# Nanobody design against a Leptospira response regulator receiver domain

The target was the receiver domain protein of a response regulator from Leptospira interrogans. The site lay along a helix toward its C-terminus, the end of an earlier helix and nearby loops.

Target sequence: MFSDEISVCLIEDDDEDAILFREYLEEIPFPKYKVTRFKDFPSLFVDIEKNPSKYTIYVVDHFLGLQTGFEILNEIRKVVGSVSAVLISGISKEEIERITSEGGFQGYLEKKNLSAFTLAKTFFEVLKEKEDLRSETDIFF

Starting nanobody: QVQLVESGGGLVQAGGSLRLSCAASGFISNVLLAAWYRQAPGKEREWVAAIEIIFGNIKYADSVKGRFTISRDNAKNTVYLQMNSLKPEDTAVYYCYVFGQKQYWGQGTQVTVSA

In silico complex, binder last:
């Protein structure tokens, strides 16, 4: 539903990266996104344990101290079940795929490519998986 | 430098119709959505309608829903706004907007709806 504010959970321990992420999302014309940032999983767990449907999209930094984004996603899934998740990383998708066979993210962004455009494109793709294209699409497409 | 050019504005009687067009002066790549905004005198620019280019999702502001239709000609790189059942409060400068890897605004076209 593009008319409503979409709730986004960001797990990112670097304050400057979190600020940049929020600023990029604010540049997206629609839908509007509300970001709630957590530095680690324990703080997120407190927030979602009694309301596991709170967030529409989870954005997880791949390197959070000693934990990987995949380990964090696995912990989130124990609480929430099925999630729509995007991995952000300082290394390329190809390098990540060489390191692990883990999956579960619907989108991937390398930090050097992070922008309002790349976030919007990724989020549109994630949201498309949740929505039927029965909206008022013109027939000449 | 690519520019967006609106056309189709003008003076129309309440209850009438206008069709706005927005064309790019050159090629624009990596477009995610196109939109129409409007600005009445002394007011802030407000969003009117949007179309997501790749997936075709369309959204309207509540004030125009059911009266306005946004569309795109996939062959001409052109976006349209069909405005029906026009009211005096629709009087504004209408701007075309393209969001993607770069952001583009048109110069605007005046729409005036007389009682």
């Amino acid at each position: 539903m593009f008319s409503d504010e979409i709730s986004v959970c960001l797990i990112e321990d670097d304050d400057e990266d979190a600020i940049l992420f929020r600023e990029y999302l604010e540049e997206i014309p629609f839908p509007k996104y509300k970001v709630t940032r957590f530095k680690d999983f324990p703080s997120l767990f407190v927030d979602i344990e009694k309301n596991p449907s709170k967030y529409t999209i989870y954005v997880v930094d791949h390197f959070l101290g000693l934990q990987t984004g995949f380990e964090i996603l696995n912990e989130i899934r124990k609480v929430v079940g099925s999630v729509s998740a995007v991995l952000i990383s300082g290394i390329s998708k190809e390098e990540i795929e060489r390191i692990t066979s883990e999956g579960g993210f619907q989108g991937y962004l390398e930090k050097k490519n992070l922008s309002a455009f790349t976030l919007a494109k990724t989020f549109f793709e994630v949201l498309k998986e949740k929505e039927d294209l029965r909206s008022e699409t013109d027939i000449f497409f | 430098q690519v520019q967006l050019v609106e056309s189709g504005g003008g003076l129309v009687q309440a209850g009438g119709s206008l069709r706005l067009s927005c064309a790019a002066s050159g090629f624009i790549s990596n477009v995610l959505l196109a939109a129409w905004y409007r600005q009445a005198p002394g007011k802030e620019r407000e969003w009117v309608a949007a179309i997501e280019i790749i997936f075709g999702n369309i959204k309207y502001a509540d004030s125009v829903k059911g009266r306005f239709t946004i569309s795109r000609d996939n062959a001409k790189n052109t976006v349209y706004l069909q405005m029906n059942s026009l009211k005096p409060e629709d009087t504004a400068v209408y701007y075309c907007y393209v969001f993607g890897q770069k952001q583009y605004w048109g110069q605007g076209t005046q729409v005036t709806v007389s009682a």

Nothing here was measured: the structures were predicted, and every effect on binding was judged computationally from the modelled interface. Residues are numbered sequentially along each chain, not by an antibody scheme. Mutations are always in the binder, and the partners they contact are target residues. Each design was built on and compared with the baseline, the best design up to that point.

## CDR1 and its neighbouring loops

The first design combined L33K in CDR1 with I58L in CDR2. The starting nanobody had no reliable pose, so neither old residue had known contacts. The pair was expected to hurt binding. The pose stayed uncertain, leaving no structural explanation.

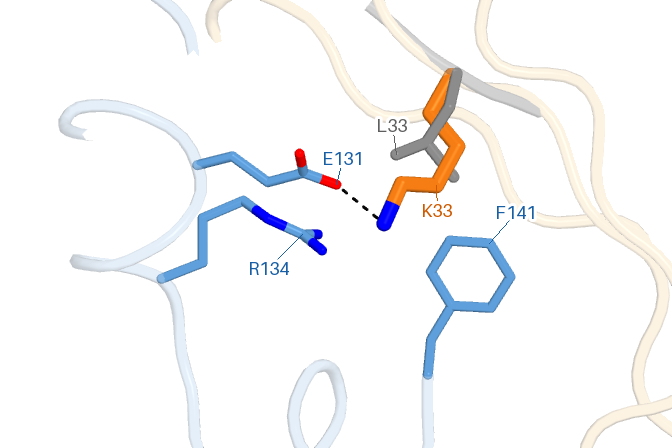
L33K, with the old binder laid onto the new pose near target Glu131, Arg134 and Phe141 (old side chain gray, new orange, target residues blue). Here and below, any dashes link polar atoms that lie close in one sampled model; the text counts only contacts that most of the models share.

Also from the unplaced starting nanobody came L33V with Q101E in CDR3. This design was expected to help and became the baseline. A defined pose emerged, with Val33 against target Pro29, Phe30 and Phe124, and Glu101 against Phe117. Compact valine may have suited that nonpolar cluster, though either mutation could have been responsible.

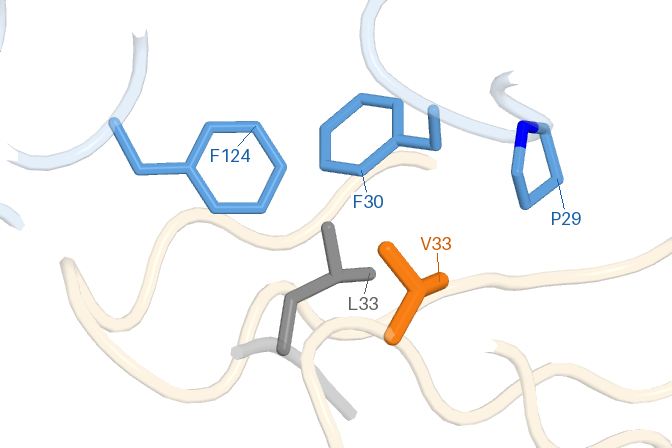
L33V beside target Pro29, Phe30 and Phe124.

## CDR2 and the Phe30–Phe124 surface

F55W and I58W enlarged two CDR2 residues. Binder Phe55 had rested on target Leu127, Lys128 and Glu131, while Ile58 only grazed Phe30. Predicted binding was essentially unchanged, and the baseline stood. Trp55 kept Leu127 and Lys128, and Trp58 merely brushed Met1 and Phe30, so the added bulk apparently found little to grip.

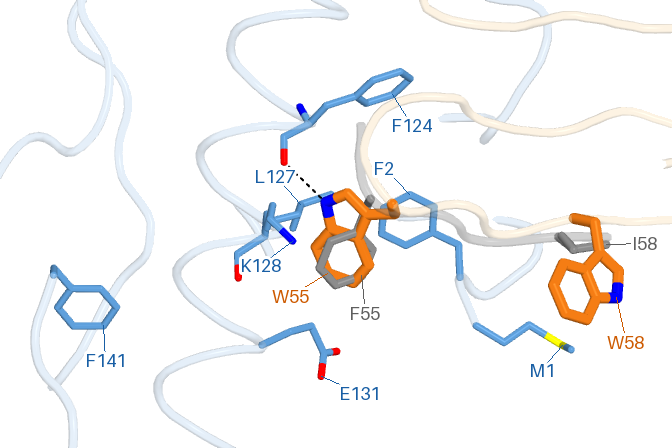
F55W and I58W amid target residues including Met1, Leu127, Lys128 and Glu131.

E52N replaced a glutamate lying on target Phe30 and Phe124, and F55L replaced the ring on Leu127, Lys128 and Glu131. Together they were expected to help greatly, and both were carried forward. The pose shifted. Asn52 kept both aromatic partners and hydrogen-bonded to the Phe30 backbone, while Leu55 nestled among Phe2, Pro31, Phe124, Leu127 and Lys128. Removing a charge from an aromatic surface and fitting a smaller hydrophobe could both have contributed.

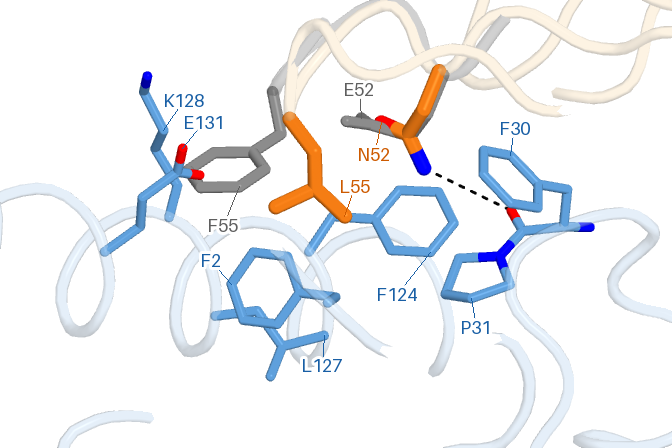
E52N and F55L with target Phe2, Phe30, Pro31, Phe124, Leu127 and Lys128.

## The helix face and the N-terminal edge

Binder Leu32 sat on target Phe117, Ala120, Lys121 and Phe124, and Ile54 on Phe124. Changing them through L32D and I54L was expected to hurt badly. The model could no longer place the binder reliably. A carboxylate on that largely nonpolar helix face seemed the likelier cause than the leucine swap.

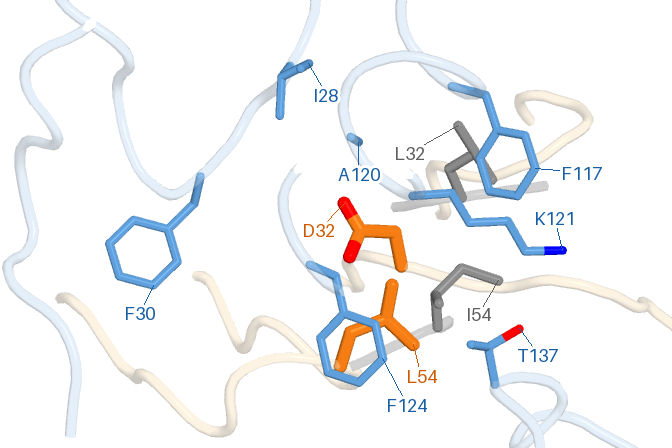
L32D and I54L near target Phe117, Ala120, Lys121 and Phe124.

L55F restored the ring in place of the leucine lodged among target Phe2, Pro31, Phe124, Leu127 and Lys128, and N57E altered a residue touching Phe30. The design was expected to hurt considerably. Phe55 gained Met1 but lost Phe2 and Lys128, and Glu57 lay against Met1, Phe2 and Phe30. The binder's Asn52 lost its backbone hydrogen bond and Lys59 its packing on target Asp4, suggesting that bulk or charge had displaced the loop.

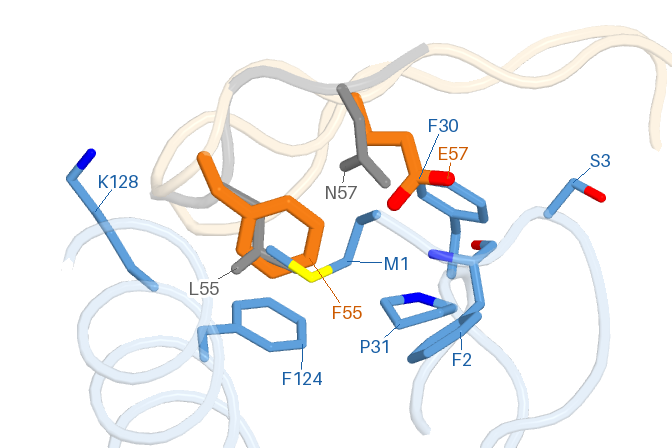
L55F and N57E with target Met1, Phe2, Phe30, Pro31 and Phe124.

L32N and N57D changed the leucine on the helix face and the asparagine on target Phe30. A large loss of binding was expected. Asn32 retained only Phe124. Asp57 touched Met1 and Phe30 and hydrogen-bonded to the Phe2 backbone, but binder Lys59 no longer packed on Asp4. The new bond probably could not offset the lost hydrophobic cover.

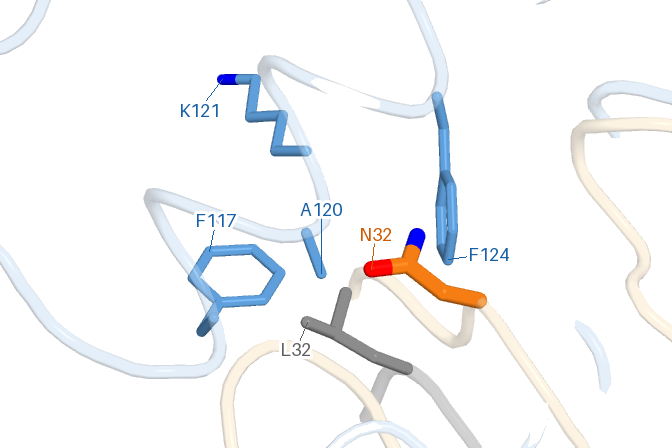
L32N facing target Phe117, Ala120, Lys121 and Phe124.

Next came I54F, at a contact with target Phe124, and K59N, at a lysine that lay on Phe30 and formed a salt bridge with Asp4. These were expected to make little difference and were not kept. Phe54 added Glu125, while Asn59 stayed on Phe30 and hydrogen-bonded to Asp4. Both positions may have been tolerant, or a gain and a loss may have cancelled.

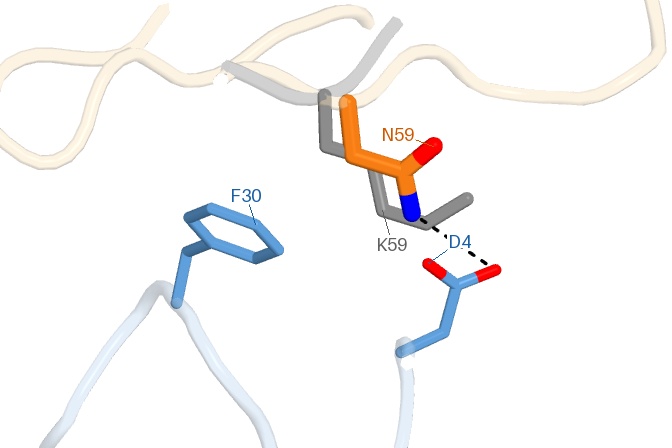
K59N beside target Asp4 and Phe30.

## Packing across the three loops

L55F, again replacing the leucine between target Phe2 and the helix, was paired with G100Y, at a CDR3 glycine that just brushed Phe117. This combination was expected to hurt severely. No dependable pose remained. Either ring could have crowded the interface, and losing glycine may also have strained CDR3.

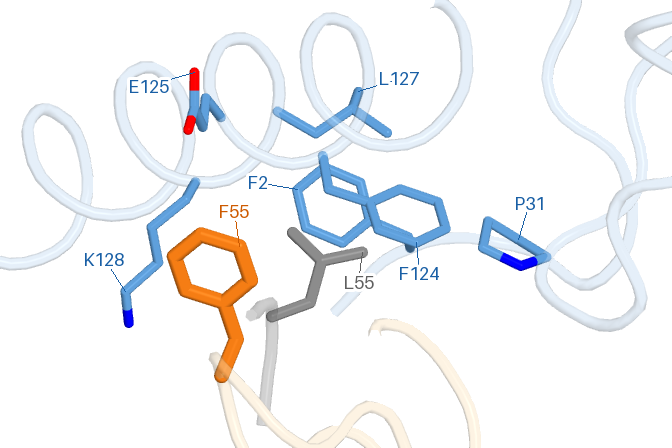
L55F, with the variant laid onto the earlier pose near target Phe2, Pro31, Phe124, Leu127 and Lys128.

V33L lengthened the residue on target Pro29, Phe30 and Phe124, and K59R changed the one on Asp4 and Phe30. The pair was expected to hurt. Leu33 kept the same partners, and Arg59 kept the salt bridge but left Phe30. The binder also lost the Asn52 hydrogen bond, Leu55's contact with Pro31 and Asn57's with Phe30, as though the larger side chains had nudged CDR2 away.

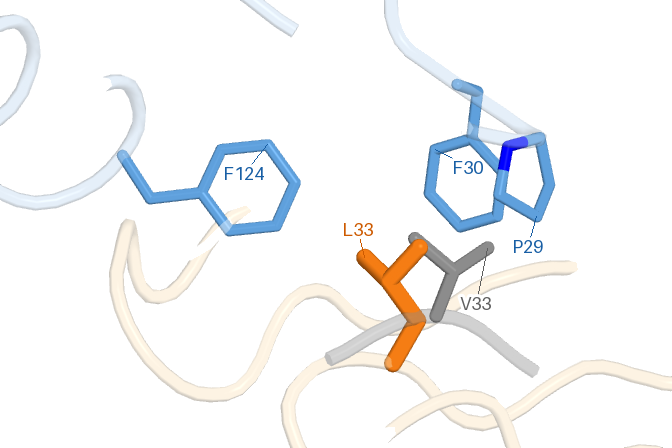
V33L against target Pro29, Phe30 and Phe124.

L32W put tryptophan where leucine had covered target Phe117, Ala120, Lys121 and Phe124, and N57V replaced the asparagine on Phe30. Here the mutations were expected to hurt greatly. The pose became uncertain. Since smaller polar residues at binder position 32 had also accompanied large losses, that spot plausibly needed leucine's size as well as its hydrophobicity.

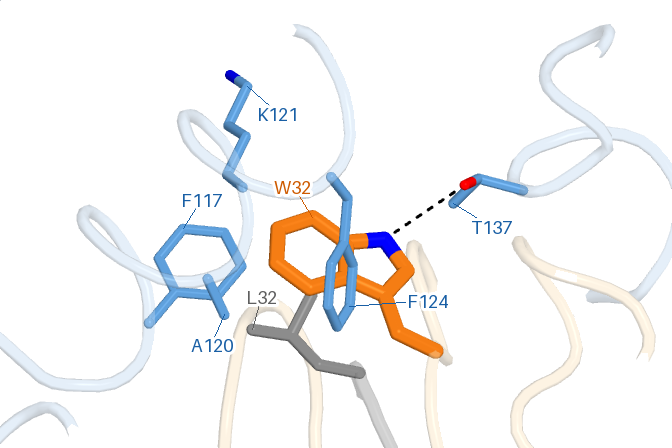
L32W near target Phe117, Ala120, Lys121 and Phe124.

Another design combined L55Y, at the leucine among target Phe2, Pro31, Phe124, Leu127 and Lys128, with K59S, at the partner of Asp4 and Phe30. It was expected to weaken binding. Ser59 stayed on Phe30 and hydrogen-bonded to Asp4, but Tyr55 reached only Phe2 and Lys128. Binder Asn52 lost its hydrogen bond and Ile54 left Phe124, consistent with a ring too large to seat the loop.

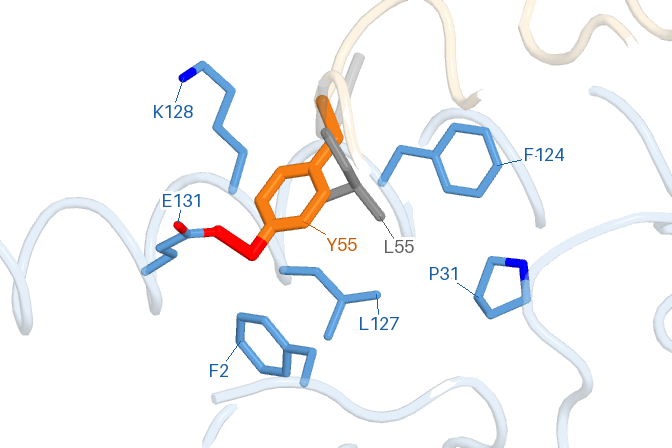
L55Y with target Phe2, Pro31, Phe124, Leu127 and Lys128.

Binder Val33, on target Pro29, Phe30 and Phe124, and Asn57, on Phe30, were changed by V33P and N57R. The result was expected to hurt substantially. The binder had no settled placement. Proline may have distorted the CDR1 backbone, or arginine may have been ill suited to the aromatic surface.

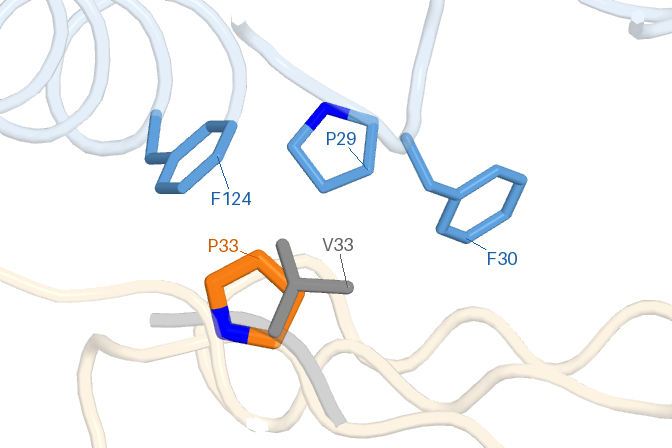
V33P near target Pro29, Phe30 and Phe124.

## CDR3 and the Pro29–Phe30 loop

V33I enlarged the valine on target Pro29, Phe30 and Phe124, while F99M replaced a CDR3 ring spanning Ile28, Pro29, Ala116 and Ala120. This design was expected to hurt. Ile33 kept its partners, but Met99 held only Pro29 and Ala116, and binder Lys59 stopped packing on Asp4. A narrow methionine probably filled the space between loop and helix less well than a flat ring.

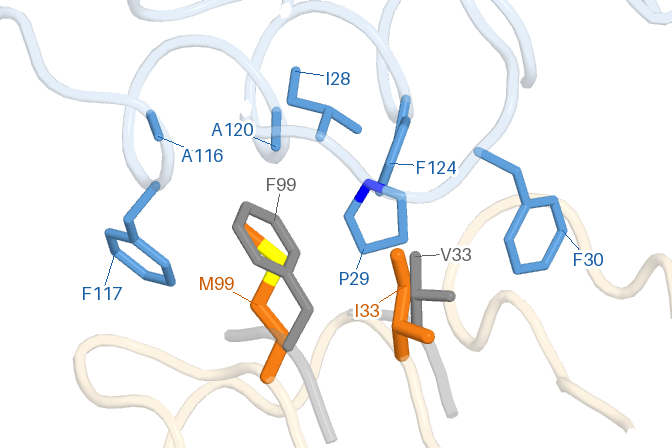
F99M and V33I with target Ile28, Pro29, Phe30, Ala116, Ala120 and Phe124.

V33M and N52M replaced two residues that shared target Phe30 and Phe124, the valine also touching Pro29 and the asparagine bonding to the Phe30 backbone. They were expected to hurt markedly. Met33 kept only Phe30, and Met52 added Phe2 but could not make the hydrogen bond. Binder Leu55, Asn57 and Lys59 lost their packing on Pro31, Phe30 and Asp4 respectively, suggesting that the long side chains had unseated CDR2.

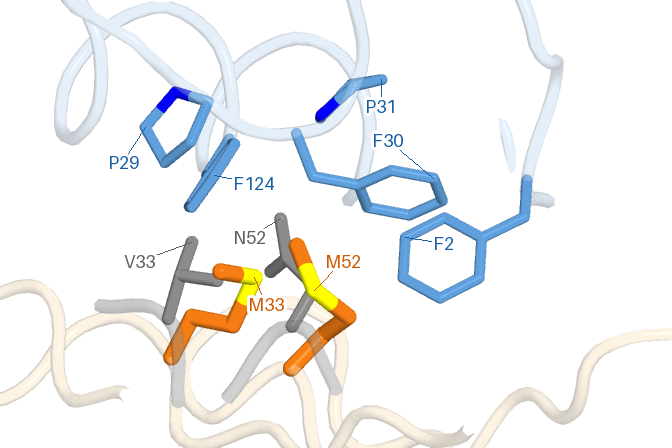
N52M and V33M among target Phe2, Pro29, Phe30, Pro31 and Phe124.

N52F removed that same bonding asparagine, and F99D removed the ring on target Ile28, Pro29, Ala116 and Ala120. Binding was expected to suffer heavily. No reliable pose was found. Losing the hydrogen bond and placing a charge on a nonpolar patch were both plausible causes.

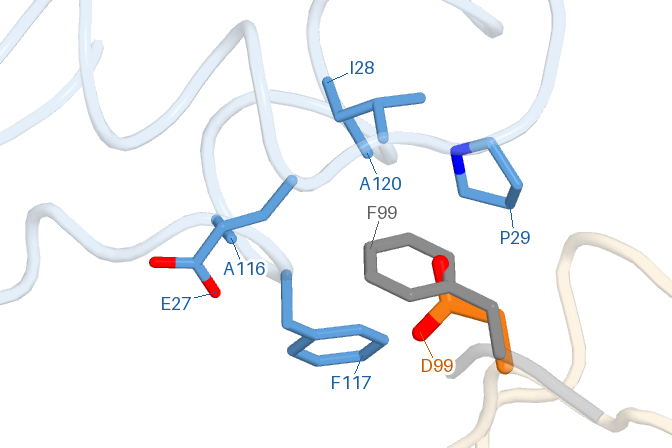
F99D, with the variant laid onto the earlier pose near target Ile28, Pro29, Ala116 and Ala120.

## The CDR2 tip

G56E added a side chain where the binder had made no consistent contact, and N57I replaced the asparagine on target Phe30. The pair was expected to help and became the baseline. Glu56 formed a salt bridge with Lys128, and Ile57 lay against both Phe2 and Phe30. Each seemed to match its partners chemically, though their contributions were not separated.

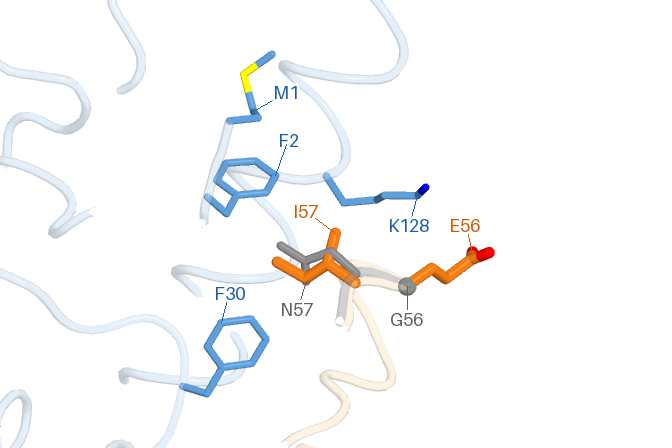
N57I and G56E with target Met1, Phe2, Phe30 and Lys128.

## What the target wanted from a binder

That design was the best overall, carrying L33V, E52N, F55L, G56E, N57I and Q101E. It had a confidently modelled interface and was predicted to bind far better than the start.

Final nanobody: QVQLVESGGGLVQAGGSLRLSCAASGFISNVLVAAWYRQAPGKEREWVAAINIILEIIKYADSVKGRFTISRDNAKNTVYLQMNSLKPEDTAVYYCYVFGEKQYWGQGTQVTVSA

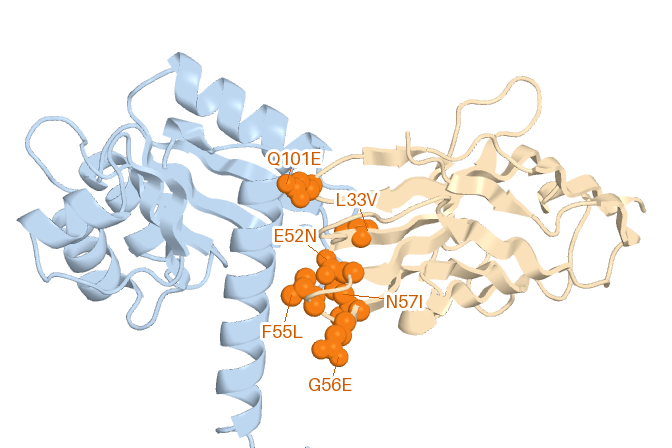
The final complex, with the target pale blue, the binder pale orange and the side chains that differ from the start as orange spheres.

The predictions favored closely fitted hydrophobes on the surface around target Phe30 and Phe124: leucine at binder position 32 on the helix face, small valine at 33, leucine at 55 between Phe2 and Leu127, and phenylalanine at 99 between Pro29 and Ala120. Position 54 accepted isoleucine or phenylalanine, and isoleucine suited 57.

Polar residues were favored where they had a specific partner, with binder Asn52 bonding to the target's Phe30 backbone and Glu56 pairing with Lys128. Binder Lys59 appeared more adaptable, ending with a hydrogen bond to the Ser3 backbone instead of its salt bridge to Asp4.

The predictions disfavored designs with polar or oversized residues at binder position 32, larger residues or proline at 33, hydrophobes at 52, rings in place of Leu55, charges at 57, or loss of the ring at 99. Because mutations always came in pairs, these preferences were inferred from patterns rather than isolated tests.